# Designing an antibody against a YdaS family protein

The target is a YdaS family helix-turn-helix protein from Pasteurellaceae, and the sequence used here may be one domain of it. The binding site is mostly helical, with contributions from the N-terminus and a short loop. The binder is an antibody Fv, made of heavy and light variable domains.

Target sequence: MNKAIEKAISICGTQQALAEKCGVNQSSVSFWLNGGGITGKSIKRIVAATNNQVNESEIIAGISEN

Starting binder: VH: QVQLQQSGAEVKKPGESLKISCKGSGYSSTFNRIGWVRQMPGKGLEWMGIINLSFSITRYSPSFQGQVTISADKSISTAYMQWSSLKASDTAMYYCARENVIDSSSGYYHYTATFAIWGQGTMVTVSS VL: DIQMTQSPSTLSASVGDRVTITCRASQSIKNNLAWYQQKPGKAPKLLIYQASNLQSGVPSRFSGSESGTEFTLTISSLQPDDFATYYCQQMYRLPLTFGQGTKLEIK

Here is the predicted structure of the unmutated complex.
Amino acid sequence: MNKAIEKAISICGTQQALAEKCGVNQSSVSFWLNGGGITGKSIKRIVAATNNQVNESEIIAGISEN
Amino acid sequence: QVQLQQSGAEVKKPGESLKISCKGSGYSSTFNRIGWVRQMPGKGLEWMGIINLSFSITRYSPSFQGQVTISADKSISTAYMQWSSLKASDTAMYYCARENVIDSSSGYYHYTATFAIWGQGTMVTVSS
Amino acid sequence: DIQMTQSPSTLSASVGDRVTITCRASQSIKNNLAWYQQKPGKAPKLLIYQASNLQSGVPSRFSGSESGTEFTLTISSLQPDDFATYYCQQMYRLPLTFGQGTKLEIK
Repeated sequence: MNKAIEKAISICGTQQALAEKCGVNQSSVSFWLNGGGITGKSIKRIVAATNNQVNESEIIAGISEN
Repeated sequence: QVQLQQSGAEVKKPGESLKISCKGSGYSSTFNRIGWVRQMPGKGLEWMGIINLSFSITRYSPSFQGQVTISADKSISTAYMQWSSLKASDTAMYYCARENVIDSSSGYYHYTATFAIWGQGTMVTVSS
Repeated sequence: DIQMTQSPSTLSASVGDRVTITCRASQSIKNNLAWYQQKPGKAPKLLIYQASNLQSGVPSRFSGSESGTEFTLTISSLQPDDFATYYCQQMYRLPLTFGQGTKLEIK
């Protein structure tokens, strides 16, 4: 599980709320939460959506190696 | 199997403080968002707020902001709700519920605000 | 805040009937809707998540559908165990909000 995404969901309120702030579907947030790959554009949007309470290093650390 | 055990029924007088608990059992490695729901006698369900136990991030319904305090102790998988000064209008059933859904067909964690696991409820009665 | 308006408030029906309960959202919530069943003195039980997905262990006579901002819970052939109060809830954004409930009574 990507702990940075779990934190981001709680800051934004719901999984759907984070998805909207990132300009993606809710299924993309589920993919990220399960350790899926995250584009650099989306990483920046997650950081912004949380008002920098989640940083890029945390998000990257939660991505599964395979 | 994940379960939520709430503290026992309470009978209180107006002006008294109260802290009720919601203890999770099972595993501690999953997404742990605990919501609180009020049900006044003969009335519907009202969402009060939610806490992420891992990060202690709390969000309140505007109707309950400043009325109650939601907190947690993640070391014992327990969420709390507190009143500093109870009112007769606080008489209600209080449920806690865990937010998570797992899509077992793919082994994929599917997290929504859907409450699949509920505590048994804590009845709080506030009367003179 | 997103208001959820359920109808009817009370529904009388007989065993074997097909019953329909509706919930209307005050704005688009996409599929971010759940249905719960509650019996007196018991905690709510999740029936349907994401508008149309049946929760594990829930009988297949229950189904959910959506059209725009209108959401429907259907019981295809009512059983004695189904007499309860039903609530919808949106989880699109905070505050999460419930419909006011629909009491399903025996006729």

Numbering runs sequentially along each chain rather than following an antibody scheme. Binder residues are marked heavy or light, and all others belong to the target. Each mutant is compared with the parent, the best design so far. All structures and outcomes here are computed, and none is measured at the bench.

## 1. Heavy Y111M

Heavy Tyr111, in CDR-H3, packs against target Met1 and Leu33. Is the Y111M mutant predicted to bind more strongly or more weakly than the parent?

Far more weakly, by the prediction, so the parent stays. The methionine lies against Glu6, Ile9 and Leu33, and its backbone hydrogen-bonds to Gln15. These contacts do not explain so large a drop, though a flexible chain may support the loop less well than a ring.

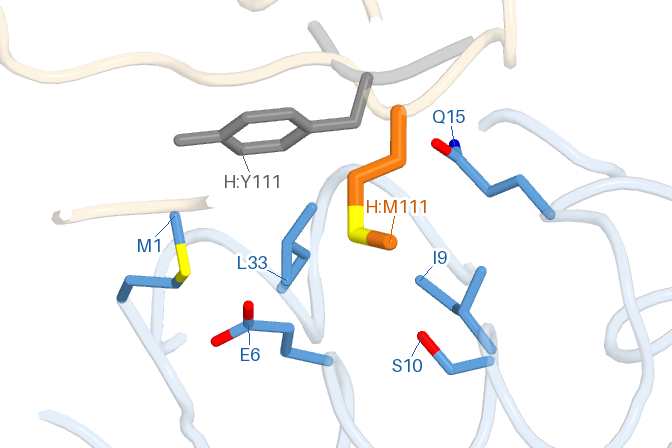
Heavy Y111M near Met1, Glu6, Ile9, Ser10, Gln15 and Leu33, with the old side chain gray, the new one orange and target residues blue. Dashes in these pictures mark polar contacts in a single prediction; the text goes by what most predictions agree on, which may be fewer bonds.

## 2. Heavy R33N/Y111P

Heavy Arg33, in CDR-H1, hydrogen-bonds to the backbone of target Gly13, while heavy Tyr111 rests on Met1 and Leu33. Does R33N/Y111P gain or lose predicted affinity?

It loses affinity in the model and is set aside. The shorter asparagine only grazes Ser10, and the proline packs on Gln15 and Leu33. New hydrogen bonds from heavy Thr30 to Lys3 and Glu6, and from the heavy Phe31 backbone to Glu6, do not compensate. Either mutation, or their combination, could be responsible.

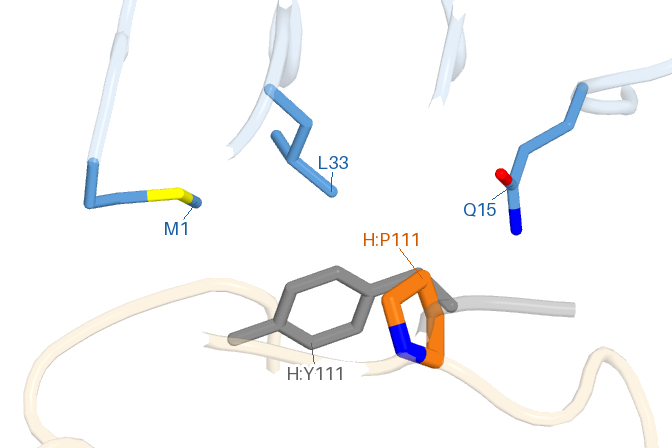
Heavy Y111P with target Met1, Gln15 and Leu33.

## 3. Heavy F31Y/R33T

Heavy Phe31, also in CDR-H1, lies against target Met1 and Glu6, and heavy Arg33 bonds to Gly13. Is F31Y/R33T likely to gain or lose predicted affinity?

Likely neither, and the parent is retained. The tyrosine keeps both ring contacts, the threonine makes no lasting contact, and heavy Ser54 picks up hydrogen bonds to Lys3 and Glu6. The bond to Gly13 seems dispensable, at least in this combination.

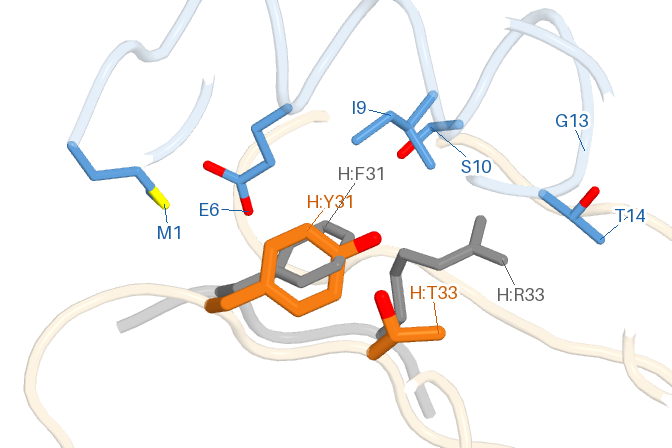
Heavy F31Y/R33T with target Met1, Glu6, Ile9, Ser10, Gly13 and Thr14.

## 4. Heavy S54R

In the parent, heavy Ser54 of CDR-H2 only brushes target Lys3 and Glu6. What is the predicted binding outcome of S54R?

An improvement, and this mutant becomes the parent. The arginine packs along both residues and forms a salt bridge with Glu6, while heavy Tyr111 gains packing and a hydrogen bond there too. Fuller engagement of Glu6 probably outweighs having a positive charge near Lys3.

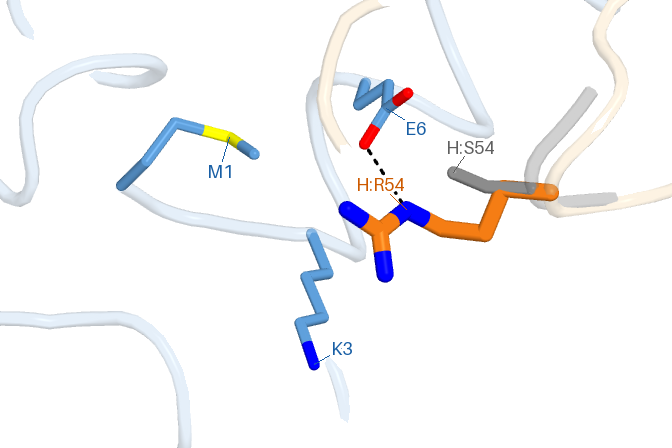
Heavy S54R with target Met1, Lys3 and Glu6.

## 5. Heavy F55L

The neighboring heavy Phe55 covers target Lys3, Glu6 and Lys7. Does F55L strengthen binding in the model?

No, predicted binding stays about the same, and the phenylalanine remains. Leucine still covers Glu6 and Lys7 but not Lys3. Packing also lapses between heavy Asn52 and Ser10, and between heavy Ile57 and Ile11. A smaller hydrophobic group apparently suffices against the carbon stems of these charged side chains.

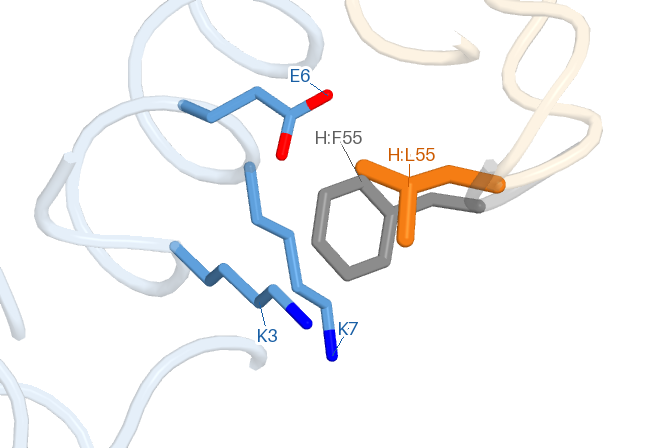
Heavy F55L with target Lys3, Glu6 and Lys7.

## 6. Heavy R54N and light Y92F

Heavy Arg54 packs on target Lys3 and pairs with Glu6. Light Tyr92, in CDR-L3, packs on Gln16 and Glu20, hydrogen-bonds to Glu20 and bonds through its backbone to Thr14. How is R54N/Y92F predicted to affect complex formation?

It is predicted to make little difference, so neither mutation is kept. The asparagine hydrogen-bonds to Glu6, and the phenylalanine preserves everything but the hydrogen bond to Glu20. This suggests that a neutral partner for Glu6 can serve, and that the tyrosine hydroxyl is optional.

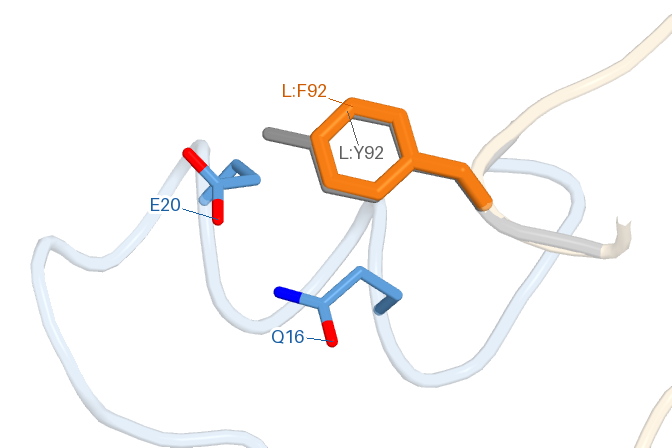
Light Y92F with target Gln16 and Glu20.

## 7. Light L94S

Light Leu94, in CDR-L3, sits against Gly13 in the target's short loop. Is the L94S mutant expected to be a stronger or weaker binder?

Weaker, by the prediction, so the leucine stays. Serine makes only glancing contact with Gly13 and Thr14, and heavy Tyr111 loses its hold on Glu6. Gains elsewhere, including a salt bridge from light Arg93 to Glu20, do not offset this. Glycine leaves its backbone exposed, and a bulky nonpolar side chain probably covers it better than a small polar one.

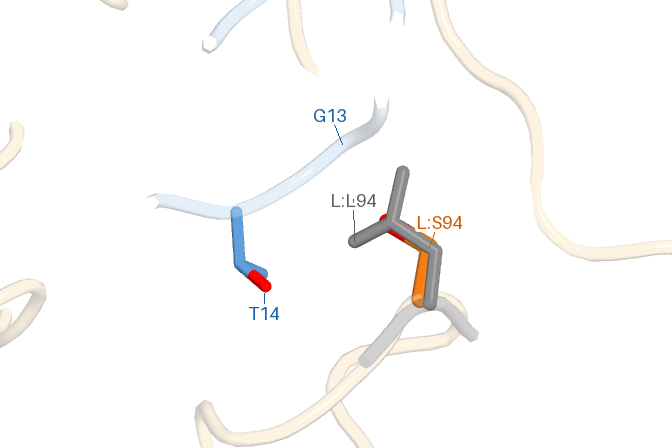
Light L94S with target Gly13 and Thr14.

## 8. Heavy T30S/Y111K

Heavy Thr30, in CDR-H1, has no stable contact with the target. Heavy Tyr111 packs on Glu6, Gln15 and Leu33, hydrogen-bonding to Glu6 and, through its backbone, to Gln15. Does T30S/Y111K gain or lose computed affinity?

Computed affinity falls, and the parent stands. The serine just skims Met1, and the lysine finds no steady partner. Hydrogen bonds also disappear from heavy Tyr109 to Asn34, heavy His110 to Ser30 and light Asn32 to Gln16. A flexible, charged side chain may suit this partly nonpolar patch poorly, though the two mutations are not tested apart.

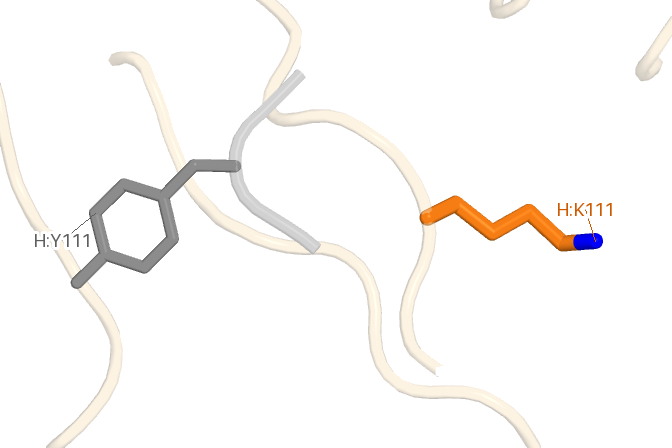
Heavy Y111K, with the old binder laid onto the new pose and no target residue close enough to draw.

## 9. Heavy Y109G/H110F

In CDR-H3, heavy Tyr109 packs on target Met1 and Asn34, with a backbone hydrogen bond to Asn34. Heavy His110 hydrogen-bonds to Ser30. Is Y109G/H110F likely to raise or reduce predicted affinity?

Predicted affinity holds about level, and the parent is unchanged. The glycine backbone bonds to Ser30, while the phenylalanine settles against Gln15 and Gln26. Heavy Tyr111 gives up its Glu6 hydrogen bond and Gln15 packing. The new contacts may roughly balance those lost.

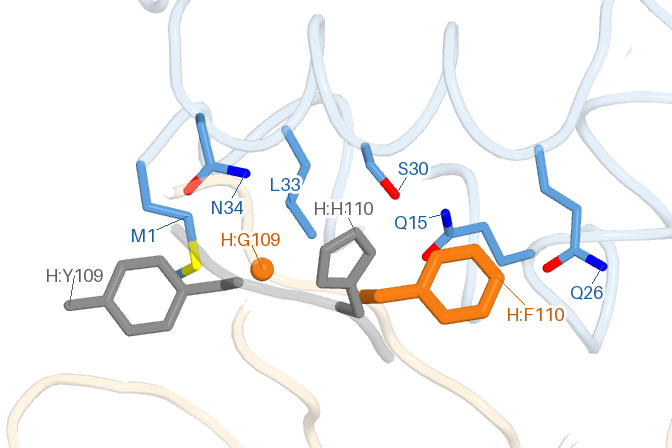
Heavy Y109G/H110F with target Met1, Gln15, Gln26, Ser30, Leu33 and Asn34.

## 10. Heavy Y108L and light Y92W

Heavy Tyr108, in CDR-H3, rests on target Ser30 and Asn34, while light Tyr92 engages Thr14, Gln16 and Glu20. What outcome is predicted for Y108L/Y92W?

No meaningful shift, so both tyrosines remain. The leucine packs only on Asn34, and the tryptophan reproduces the old contacts, including the hydrogen bond to Glu20. Light Arg93 gains a salt bridge to Glu20, but light Asn32 loses its bonds to Gln16 and Gln26. Light position 92 appears to accept various aromatic rings.

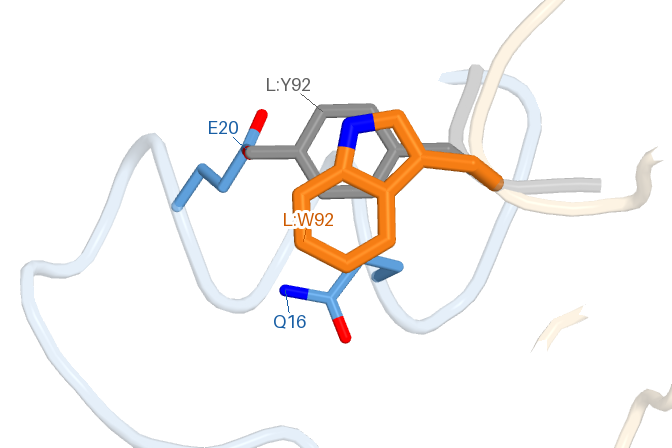
Light Y92W with target Gln16 and Glu20.

## 11. Light M91Q

Light Met91, in CDR-L3, has only marginal contact with target Thr14. Is M91Q predicted to strengthen binding?

No, modelled binding is about the same, and the mutation is dropped. Glutamine is just as peripheral, which may be why the added polarity matters so little.

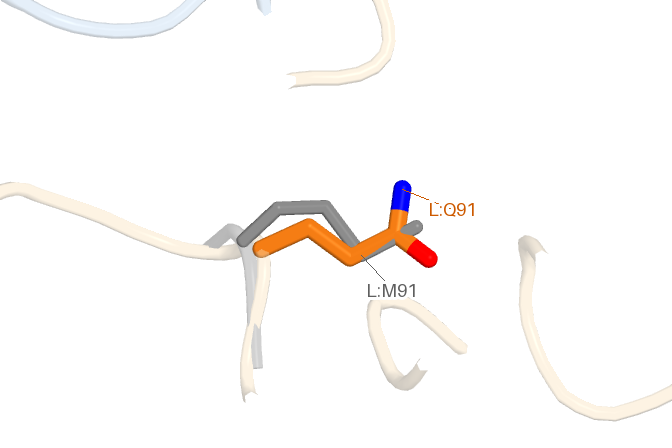
Light M91Q, with no target residue close enough to draw.

## 12. Heavy F55Q/Y111N

Heavy Phe55 covers target Lys3, Glu6 and Lys7, and heavy Tyr111 engages Glu6, Gln15 and Leu33. What does the model predict for complex formation with F55Q/Y111N?

Complex formation is predicted to be strongly disfavored, and the parent stays. The model cannot place this mutant reliably, so no new contacts can be described. Exchanging two rings for polar amides plausibly removes too much nonpolar packing, but each mutation's share is unknown.

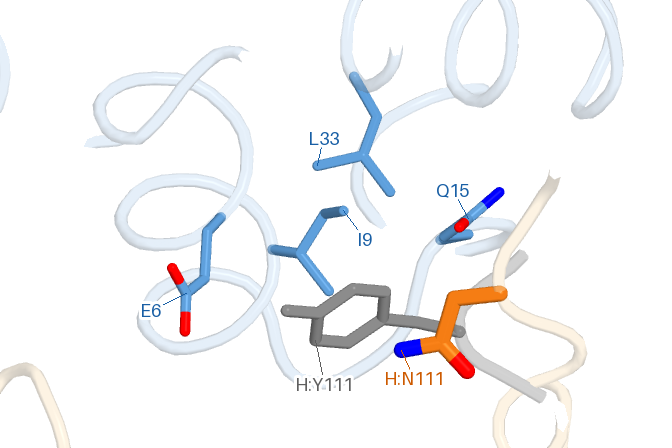
Heavy Y111N, laid onto the parent's pose, with target Glu6, Ile9, Gln15 and Leu33.

## 13. Heavy Y109W/Y111P

Heavy Tyr109 lies on target Met1 and Asn34, and heavy Tyr111 on Glu6, Gln15 and Leu33. Is Y109W/Y111P a stronger or weaker predicted binder than the parent?

Neither: it is about on par and is not carried forward. The tryptophan packs on Met1 and keeps the backbone bond to Asn34, while the proline packs on Gln15 and Leu33. Heavy Phe31 gains contact with Glu6, and light Asn32 loses its bond to Gln26. Tyrosine is therefore not indispensable at heavy 111. Proline's rigid ring may substitute in part, or the tryptophan may mask a cost.

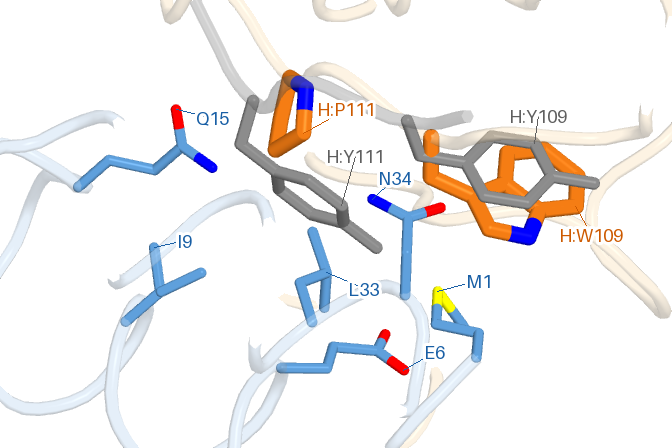
Heavy Y109W/Y111P with target Met1, Glu6, Ile9, Gln15, Leu33 and Asn34.

## 14. Heavy Y108I

Heavy Tyr108 leans on target Ser30 and Asn34. Does Y108I gain or lose affinity in the prediction?

There is no clear predicted gain or loss, and the parent is retained. Isoleucine hardly reaches Asn34. Together with the leucine mutant, this suggests that the ring here contributes little.

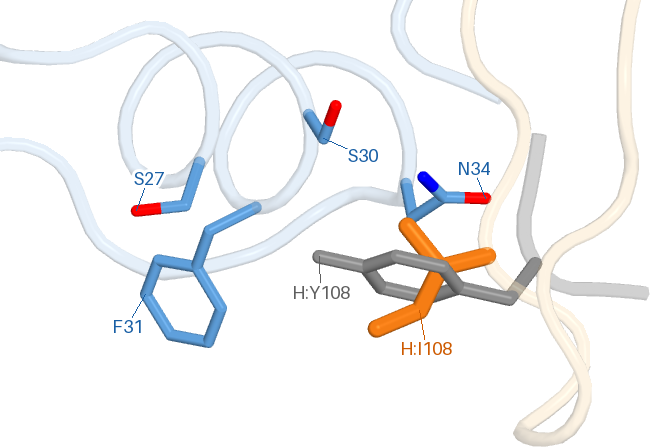
Heavy Y108I with target Ser27, Ser30, Phe31 and Asn34.

## 15. Heavy Y109W and light M91Y

Heavy Tyr109 packs on target Met1 and Asn34 and bonds to Asn34 through its backbone, while light Met91 grazes Thr14. Is Y109W/M91Y expected to gain or lose affinity?

It is expected to gain affinity, and both mutations pass into the new parent. The tryptophan spans Met1, Leu33 and Asn34, with backbone hydrogen bonds to Ser30 and Asn34. Light Tyr91 remains peripheral, and heavy Tyr111 loses its Glu6 hydrogen bond and Gln15 packing. The larger ring's wider coverage is a plausible cause, but neither mutation is tested alone.

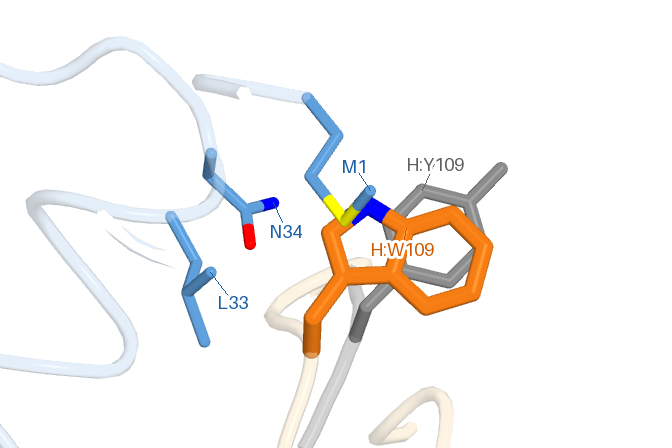
Heavy Y109W with target Met1, Leu33 and Asn34.

## 16. Heavy T30K

In this parent, heavy Thr30 lightly brushes target Glu6. What is the computed binding outcome of T30K?

No meaningful shift is predicted, so the threonine stays. Lysine could in principle pair with Glu6, but it too only brushes it, which probably explains the lack of effect.

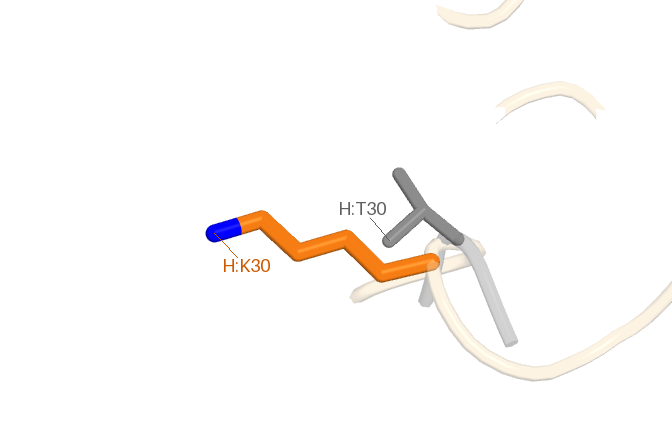
Heavy T30K, with no target residue close enough to draw.

## The resulting design

The best design carries heavy S54R/Y109W and light M91Y. It is predicted to bind better than the starting antibody, with a confidently modelled interface.

Final binder: VH: QVQLQQSGAEVKKPGESLKISCKGSGYSSTFNRIGWVRQMPGKGLEWMGIINLRFSITRYSPSFQGQVTISADKSISTAYMQWSSLKASDTAMYYCARENVIDSSSGYWHYTATFAIWGQGTMVTVSS VL: DIQMTQSPSTLSASVGDRVTITCRASQSIKNNLAWYQQKPGKAPKLLIYQASNLQSGVPSRFSGSESGTEFTLTISSLQPDDFATYYCQQYYRLPLTFGQGTKLEIK

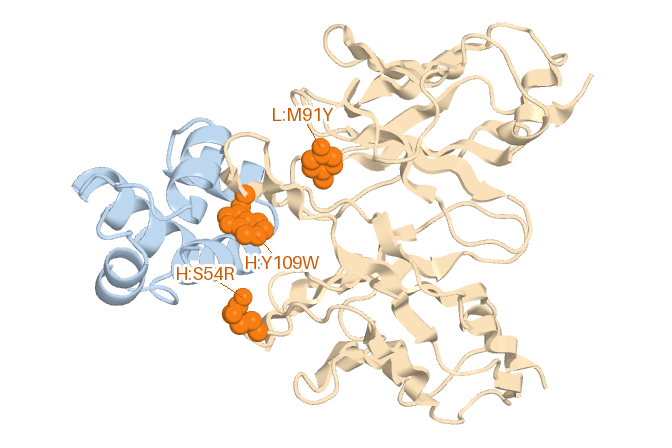
The whole final complex, with the target pale blue, the binder pale orange and side chains that differ from the start as orange spheres.

## What the predictions favor

Along the target's first helix, the predictions favor a side chain at heavy 54 that engages Glu6. Arginine improves on serine, and asparagine appears to serve too. Beside it, heavy 55 suits a hydrophobic residue, phenylalanine or leucine. Heavy Asn52, Ile57 and Arg59 complete this edge against Glu6, Ser10 and Ile11, though they are never varied.

Over target Met1, Ile9 and Leu33, the predictions favor rings in CDR-H3. Tyrosine is the best-supported choice at heavy 111, while proline holds level only alongside heavy Trp109. That tryptophan, paired with light Tyr91, belongs to the best design.

On the light chain, they favor leucine at 94 over target Gly13, and phenylalanine, tyrosine or tryptophan at 92 against Gln16 and Glu20. Heavy 30 and 108 appear tolerant of the substitutions tried.

The changes to avoid are serine at light 94 and methionine at heavy 111. Lysine or asparagine at heavy 111, and glutamine at heavy 55, are also suspect, although each appears only in a double mutant.